Nanobody design against a bacterial acylphosphatase

The site on this bacterial acylphosphatase posed a problem of mixed chemistry. Its helical part presented aromatic rings and a leucine among small and polar side chains, while the neighbouring loops offered backbone groups, an asparagine and several basic residues. A nanobody had to cover the nonpolar surfaces without burying polar groups that had no partner. All structures and binding outcomes described here were computed rather than measured.

Target sequence: MAIAKRLIISGRVQGVGFRYFAQSTALAYKLKGWVRNLSDGTVELHVEGEESNYESFKQALRDGNRFVGVEHIHETESSEEGHRKFDIRY

Starting nanobody: QVQLVESGGGLVQAGGSLRLSCAASGFTFSKNHFAWYRQAPGKQRELVAAIVSDGITGYADFVKGRFTISRGNAKNTVYLQMNSLSVEDTAVYYCATGVFLRPSGSTEYWGQGTQVTVSS

Predicted complex (target, then binder):
Amino acid sequence: MAIAKRLIISGRVQGVGFRYFAQSTALAYKLKGWVRNLSDGTVELHVEGEESNYESFKQALRDGNRFVGVEHIHETESSEEGHRKFDIRY
Amino acid sequence: QVQLVESGGGLVQAGGSLRLSCAASGFTFSKNHFAWYRQAPGKQRELVAAIVSDGITGYADFVKGRFTISRGNAKNTVYLQMNSLSVEDTAVYYCATGVFLRPSGSTEYWGQGTQVTVSS
């Protein structure tokens, strides 16, 4: 089942490679969309693709790594935008 | 300290093949995600392929089945097998682990890159 979600992620997520972590992880799970830093220190994502892949991606974000520390993921429904890749936006 | 060293690049004729290697040290290899990026002169660095720690792989659309990313955990090495190369594949190829960060707030570790040049 295809989904489109908007995420706002808080925690130790800026200046720590999170955007590249998200991009490469999204590519592996066949997800499209984008990720960008927001001025308030959070990170915003748009993610579209297969629901089970999205759930795996979201879990990978929660697991993080030694330097990325996700504290909260605020998820809302979104509409498909037709992305053909997963981009870092600035 | 984290170190990524790319090798295996070179000059190859269109239609040819190359196998790139990325030797990793200074961190737990098997728990990390890896990616190959490339950058042609005057262009932005672009994602080519990724492999997550559990072995799932993904590829950019322009790869069109020509490249295969893999990992050799026993050798702490990530590979990119590139087949059916064309002139558009000419670039410096970088190995990256985007989940590994320095204390200074720098966001990623890049290798020095390996040049791939495809002649017609």
């Amino acid at each position: 089942m295809a989904i489109a979600k908007r995420l706002i992620i808080s925690g130790r997520v800026q200046g720590v490679g999170f955007r590249y972590f998200a991009q490469s992880t999204a590519l592996a799970y066949k997800l499209k969309g984008w990720v960008r830093n927001l001025s308030d220190g959070t990170v915003e994502l748009h993610v579209e693709g297969e629901e089970s892949n999205y759930e795996s991606f979201k879990q990978a974000l929660r697991d993080g790594n030694r330097f990325v520390g996700v504290e909260h993921i605020h998820e809302t429904e979104s509409s498909e935008e037709g992305h053909r890749k997963f981009d870092i936006r600035y | 300290q984290v170190q990524l060293v790319e090798s295996g690049g070179g000059l190859v004729q269109a239609g040819g093949s190359l196998r790139l290697s990325c030797a990793a040290s200074g961190f737990t290899f098997s728990k990390n995600h890896f990616a190959w990026y490339r950058q042609a002169p005057g262009k932005q660095r672009e994602l080519v392929a990724a492999i997550v720690s559990d072995g799932i792989t993904g590829y950019a659309d322009f790869v069109k089945g020509r490249f295969t990313i893999s990992r050799g955990n026993a050798k702490n090495t990530v590979y990119l097998q590139m087949n059916s190369l064309s002139v558009e594949d000419t670039a410096v190829y970088y190995c990256a682990t985007g989940v590994f960060l320095r204390p200074s707030g720098s966001t990623e570790y890049w290798g020095q890159g390996t040049q791939v040049t495809v002649s017609s």

Numbering runs sequentially along each chain and follows no antibody scheme. Target residues are labelled as such, and all others belong to the binder.

In the starting model, framework residues Y37 and W110, along with E108 in CDR3, lay against target Y20, and L47 covered target Q23 and L27. H33 in CDR1 met target F21 and T25, CDR2 ran from target S24 to K30, and CDR3 reached target N65 and F67. A script chose the changes, and each mutant was compared with the parent sequence, meaning the best design up to that point.

The first mutant, Y59K with G98E and L101D, was predicted to bind far more loosely and gave no reliable pose. In the parent sequence, L101 in CDR3 had rested on target F67, while G98 grazed target F21 and Y59 in CDR2 grazed target L27. All three changes put charge near nonpolar groups, where shedding water would probably have been costly.

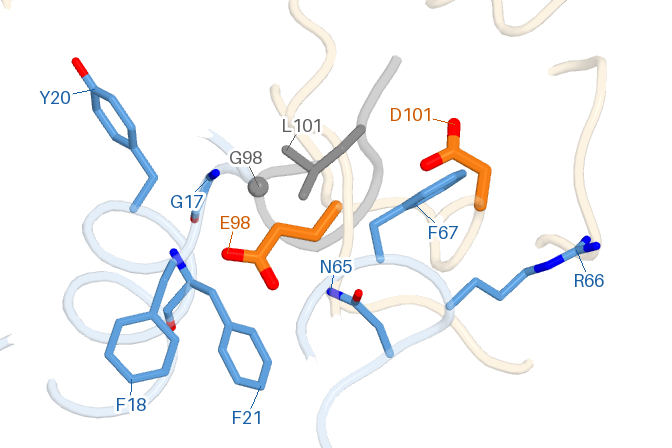
G98E and L101D laid onto the parent pose near target F21 and F67, with old side chains in gray, new ones in orange and target residues in blue. These views use one predicted model apiece and draw its polar contacts as dashes; only those that persist from model to model count as bonds in the text.

In the next mutant, I56Y, F100R and S104G sharply lowered predicted binding. I56 in CDR2 had leaned on target Y29. In CDR3, F100 had only brushed target N65 and F67, and S104 had no steady partner. The mutant could not be placed with confidence, so the contacts did not reveal which change mattered.

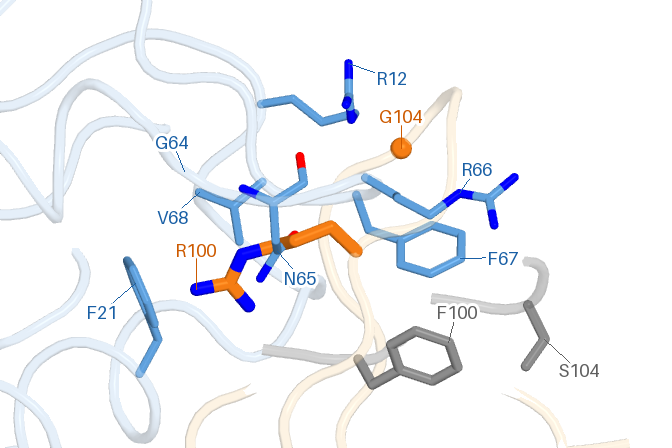
F100R and S104G laid onto the parent pose, with target N65, R66 and F67.

G98L with T107Q strengthened predicted binding to the target. The pose shifted, and where glycine had hardly reached target F21, leucine packed against both target G17 and F21. Position 107, also in CDR3, merely traded a glancing contact with target G15 for one with target V16. Filling space beside the aromatic ring seemed the likelier cause, although the changes were not separated. This mutant became the parent sequence.

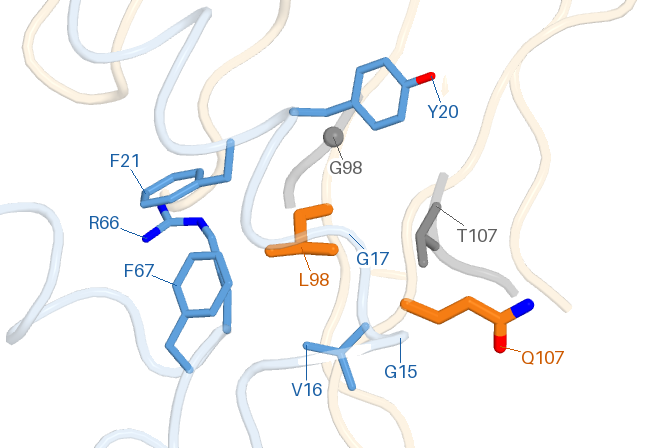
G98L and T107Q beside target G15, V16, G17 and F21.

With H33M, the nanobody was predicted to bind about as well as the parent sequence. Histidine had packed against target F21 and hydrogen-bonded to target T25. Methionine kept the first contact, lost the bond and added packing on target S24. The trade appeared roughly even, and it was not carried forward.

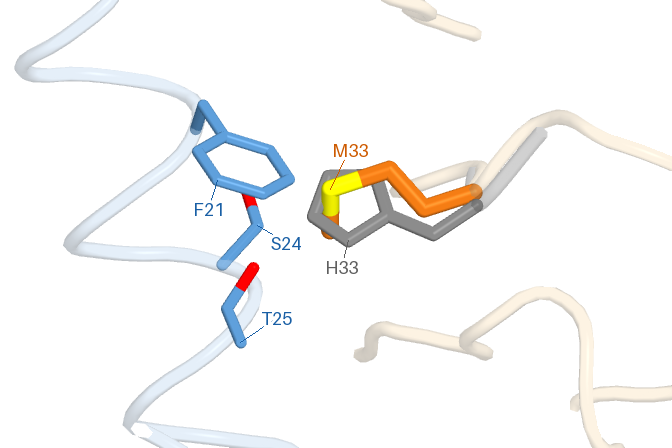
H33M with target F21, S24 and T25.

V52T and L101R together kept predicted binding steady and were not retained. Threonine, close to valine in shape, preserved the CDR2 contact with target Y29. Position 101 had no stable contact in this parent sequence and gained none as arginine, which may explain why a charge was tolerated. F100 picked up a contact with target N65 without evident benefit.

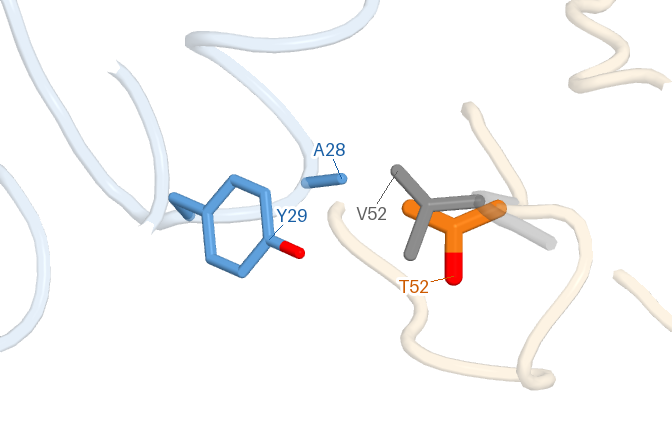
V52T with target A28 and Y29.

A50N greatly weakened predicted binding to the target, leaving no dependable pose. The alanine methyl group in CDR2 had sat against target S24. Asparagine can hydrogen-bond to serine in principle, but there was probably too little room for it this close to the helix.

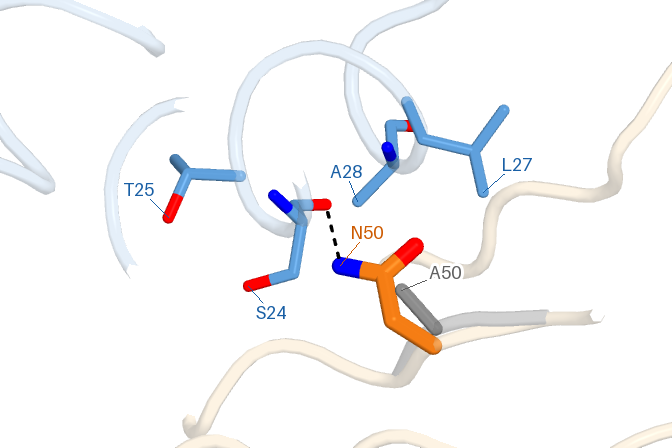
A50N with target S24, T25, L27 and A28.

The mutant carrying A50K, V52S and Y59D was predicted to bind much more loosely, and its position on the target was unresolved. A50 had packed against target S24 and V52 against target Y29, while Y59 had skimmed target L27. Crowding by lysine would fit the A50N result, though the other two changes could also have contributed.

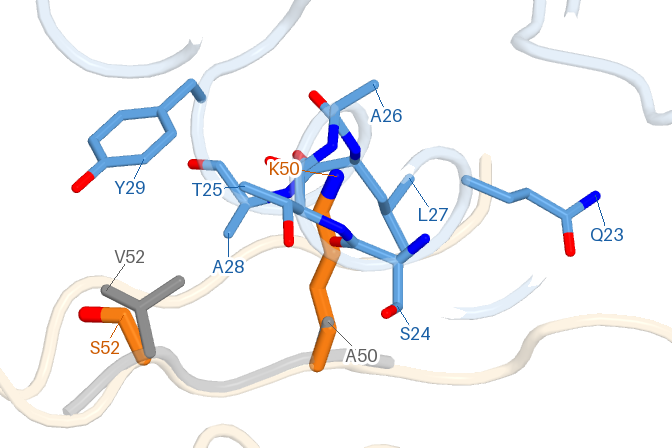
A50K and V52S laid onto the parent pose, with target S24, L27, A28 and Y29.

Next, H33Y and I56G lowered predicted binding by a wide margin, again without a trustworthy pose. Tyrosine may have been too large for the place histidine held by target F21 and T25. Glycine, meanwhile, removed the side chain that had rested on target Y29 and could have made CDR2 more flexible.

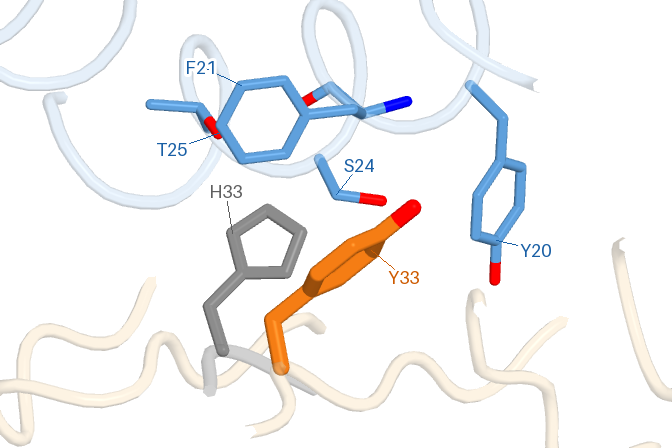
H33Y with target Y20, F21, S24 and T25.

V52L, G58V and Y59L, all in CDR2, weakened predicted binding to the target. The nanobody took a different pose, with position 52 moving from target Y29 to target K30. G58 had lightly touched target L27, A28 and K30, whereas valine pressed on target L27 and K85. Position 59 exchanged a faint contact with target L27 for one with target K85. The added bulk at 52 and 58 seemed to displace the binder more than fill a gap.

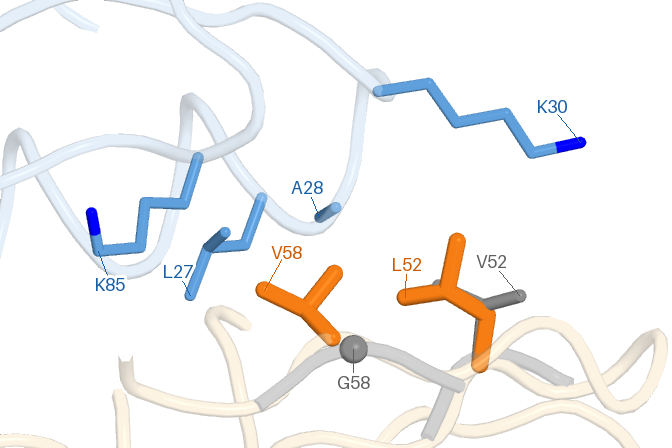
V52L and G58V near target L27, K30 and K85, with the old binder laid onto the new pose.

With A50L, G58V and E108Y, the nanobody was expected to bind far more loosely, and no credible pose emerged. A50 had met target S24, G58 had lain close to target L27, A28 and K30, and E108 had packed against target G17 and Y20. Enlarging the two small residues echoed earlier losses, so the mutant said little about the tyrosine itself.

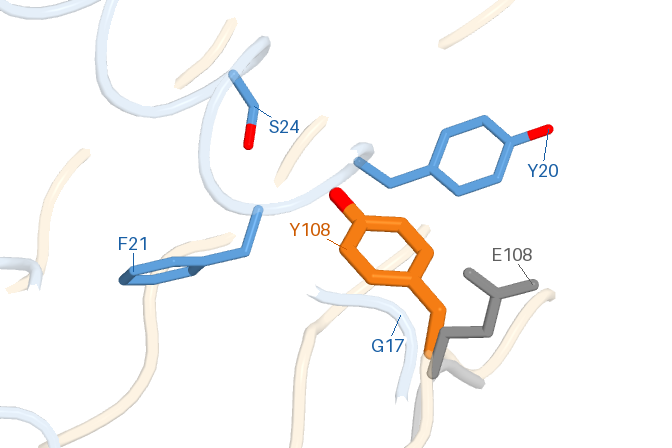
E108Y laid onto the parent pose, with target G17, Y20, F21 and S24.

On its own, I56V held predicted binding about level. Valine lay against target Y29 as isoleucine had, suggesting that a shorter branched hydrocarbon was enough for this contact. The parent sequence kept isoleucine.

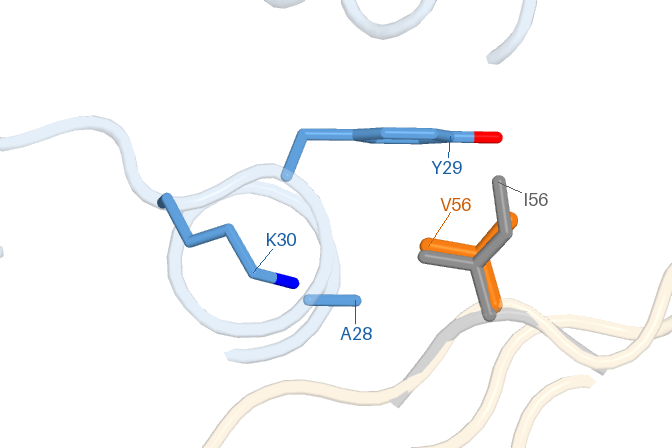
I56V with target A28, Y29 and K30.

V52S, I56D and Q107T severely weakened predicted binding to the target. In a shifted pose, serine and aspartate still contacted target Y29, while position 107 lost its slight touch on target V16. A50 gained packing on target A28, and D54 a hydrogen bond to target Y29, but these did not compensate. Small polar or charged groups were probably poor substitutes for hydrocarbon against that ring.

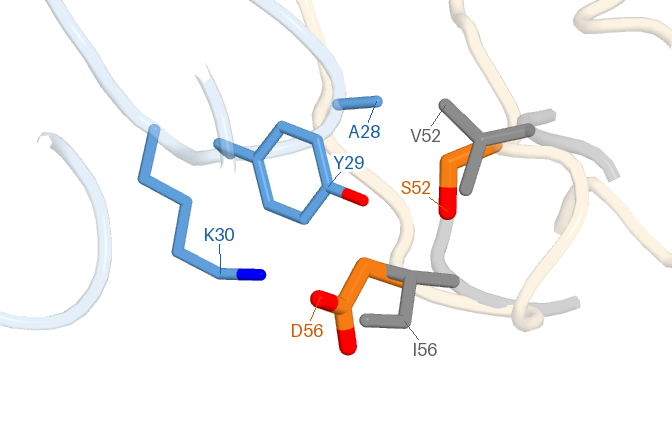
I56D and V52S with target A28, Y29 and K30.

The mutant with H33L, T57V and E108Y was predicted to bind far more tightly and became the parent sequence. Y108 kept the glutamate's contacts with target G17 and Y20, added target F21 and formed a backbone-to-backbone hydrogen bond with target V16. L33 packed against target S24 and T25, giving up the histidine's hydrogen bond and its contact with target F21. Position 57 kept its backbone hydrogen bond to target K30. Elsewhere, Y37 gained a hydrogen bond to the backbone of target Y20, and L98 left target G17. A ring at 108 plausibly suited this aromatic patch better than a carboxylate, but its share of the gain was not isolated.

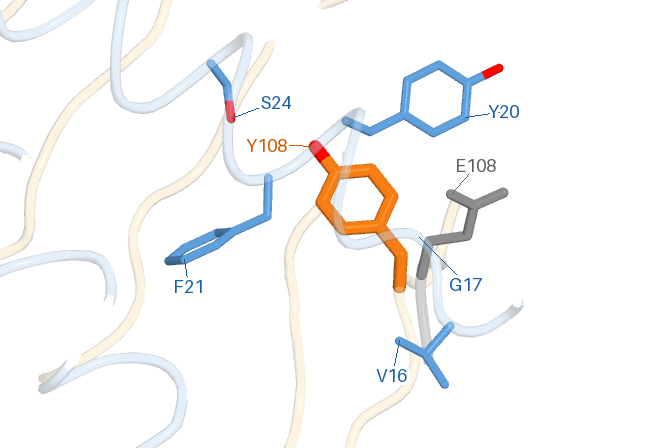
E108Y with target V16, G17, Y20 and F21.

In this background, the reversion V57T raised predicted binding and was carried forward. Both residues made the backbone hydrogen bond to target K30, so the contacts did not explain the difference. The result did suggest that the preceding gain had come from H33L, E108Y or both.

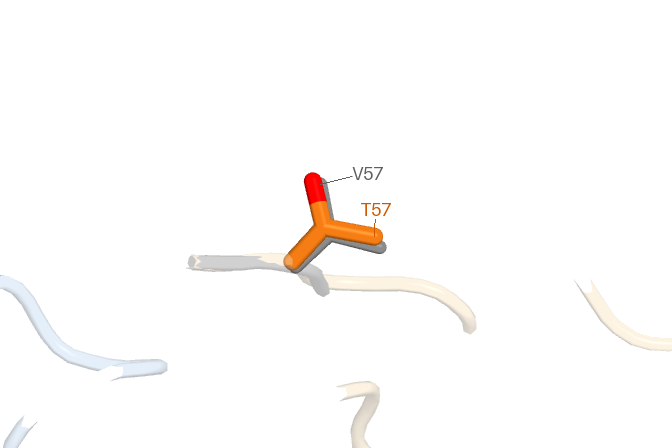
V57T, with no target residue close enough to be drawn.

G58D greatly weakened predicted binding to the target, and the complex could not be modelled with confidence. Glycine had lain just within reach of target L27, A28 and K30. Although a nearby lysine might seem to invite an acid, the likelier reading was that this spot had little room for a side chain or needed the backbone freedom of glycine.

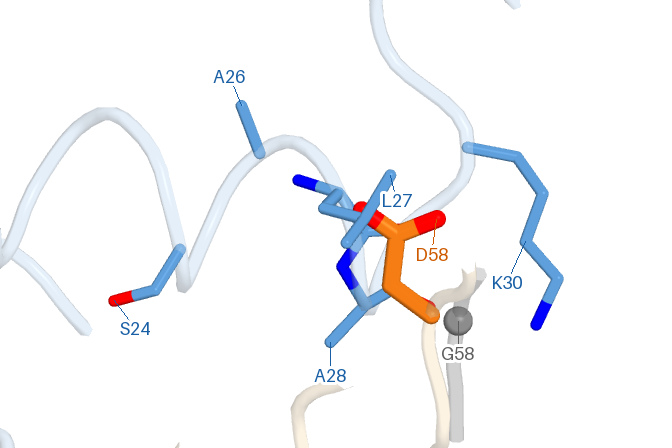
G58D laid onto the parent pose, with target L27, A28 and K30.

With G58M, Y59H and T97L, the nanobody was predicted to bind more loosely. Positions 58 and 59 had only brushed the target, but in a shifted pose M58 packed against target L27 and H59 made a backbone hydrogen bond to target K85. In CDR3, leucine lost the hydrogen bond from T97 to target N65. K31 gained contacts with target A28 and Y29, while L33 slid from target T25 to target L27, L47 left target S24, and Y37 lost its bond to the backbone of target Y20. The new contacts apparently did not repay those lost.

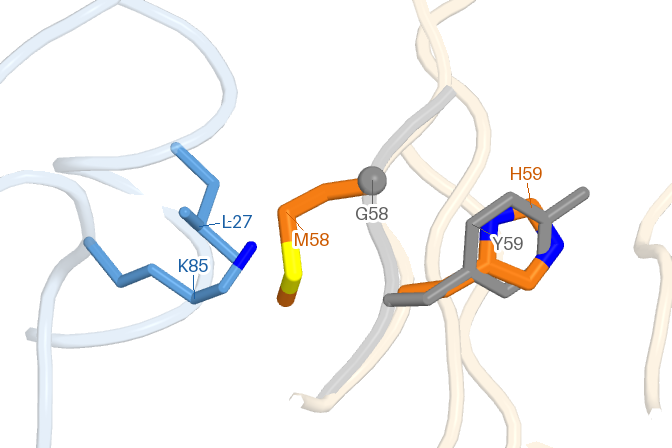
G58M and Y59H near target L27 and K85, with the old binder laid onto the new pose.

Within CDR3, L98G, F100L and Y108E steeply lowered predicted binding. L98 had packed against target F21 and F67 and made a backbone hydrogen bond to target N65, which glycine only grazed. Glutamate held none of the tyrosine's contacts with target V16, G17, Y20 and F21. As the pose shifted, position 100 moved from target V68 to target Y20, V99 met target F67, and Y37 traded its bond to the backbone of target Y20 for one to target S24. The loss was consistent with 98 and 108 anchoring the loop, although F100L could have played a part.

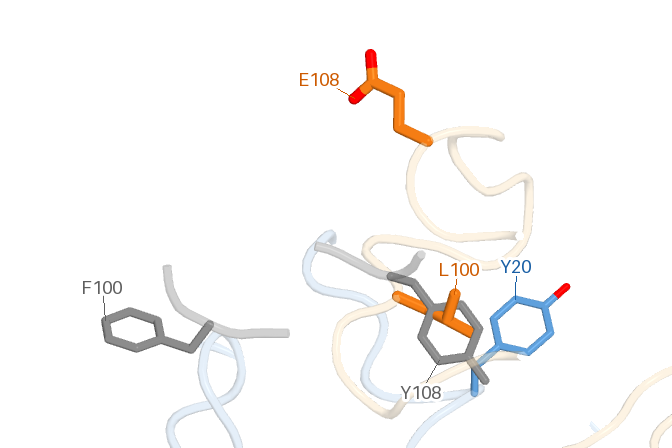
Y108E and F100L near target Y20, with the old binder laid onto the new pose.

L98V with Y108W left predicted binding essentially unchanged and was not adopted. Tryptophan reproduced the tyrosine's contacts, and valine still reached target F21 and F67, though without the backbone bond to target N65. Y37 again switched a hydrogen bond from target Y20 to target S24, L47 left that serine, and S106 bonded to the backbone of target V68. Keeping the chemical class at both positions appeared sufficient.

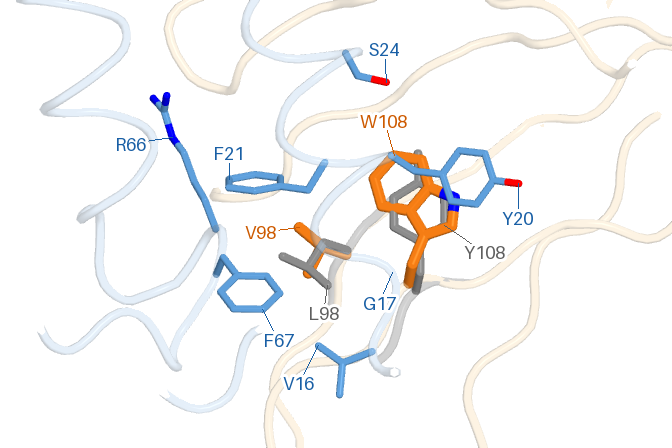
Y108W and L98V with target V16, G17, Y20, F21 and F67.

The mutant with V52D, F100L and Y108E was predicted to bind much more loosely and had no reliable pose. V52 had rested on target Y29, F100 on target V68, and Y108 on target G17, Y20 and F21. Placing acids against aromatic surfaces at both ends of the site was a plausible cause, though no single change could be blamed.

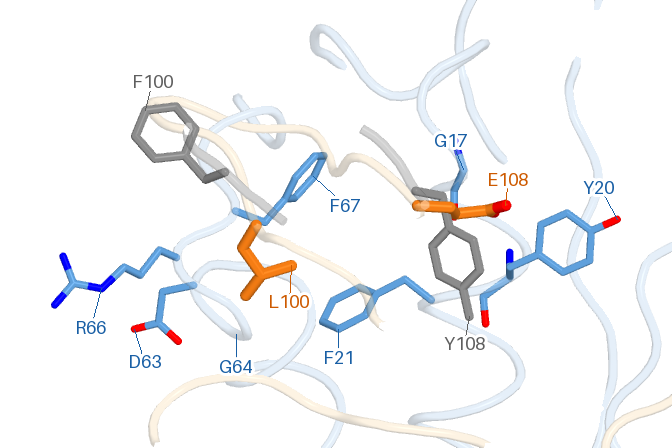
Y108E and F100L laid onto the parent pose, with target G17, Y20, F21 and F67.

The best design overall was the one obtained with V57T, which differed from the start by H33L, G98L, T107Q and E108Y. It was predicted to bind far better than the starting nanobody, and its interface was modelled with confidence.

Final sequence: QVQLVESGGGLVQAGGSLRLSCAASGFTFSKNLFAWYRQAPGKQRELVAAIVSDGITGYADFVKGRFTISRGNAKNTVYLQMNSLSVEDTAVYYCATLVFLRPSGSQYYWGQGTQVTVSS

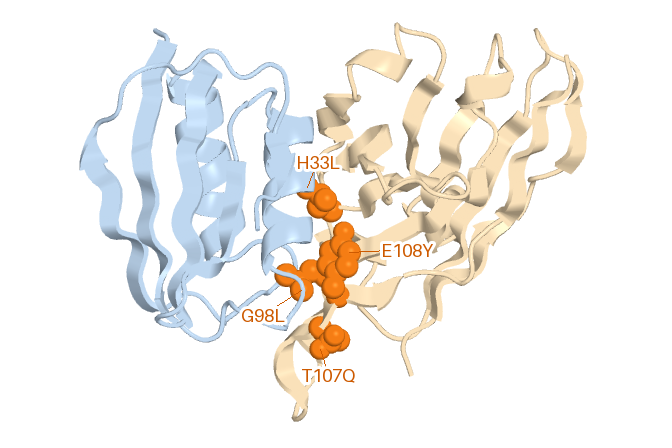
The whole final complex, with the target in pale blue, the binder in pale orange and the side chains that differ from the start as orange spheres.

Taken together, the predictions favored nonpolar cover for target Y20, F21 and F67, supplied by an aromatic residue at 108, tyrosine or tryptophan, and a branched aliphatic one at 98, leucine or valine. Leucine at 33 lay on target S24 and T25, although its contribution was never separated from that of Y108. Framework residues Y37, L47 and W110 supported the interface along the helix and were never varied. Hydrogen bonds surrounded this packing, linking L33, T97 and L98 to target N65, Y108 to target V16, Y37 to target Y20 and Q23, and T57 to target K30.

In CDR2, the predictions favored alanine at 50, glycine at 58, threonine over valine at 57, and compact branched side chains against target Y29, with valine or threonine at 52 and isoleucine or valine at 56. They disfavored every mutant that enlarged 50 or 58, and every one that introduced an acid at 52, 56, 98 or 108, although those acids always arrived with other changes. The preferred binder stayed small where it approached the helix most closely and met the target's rings with uncharged, largely nonpolar side chains.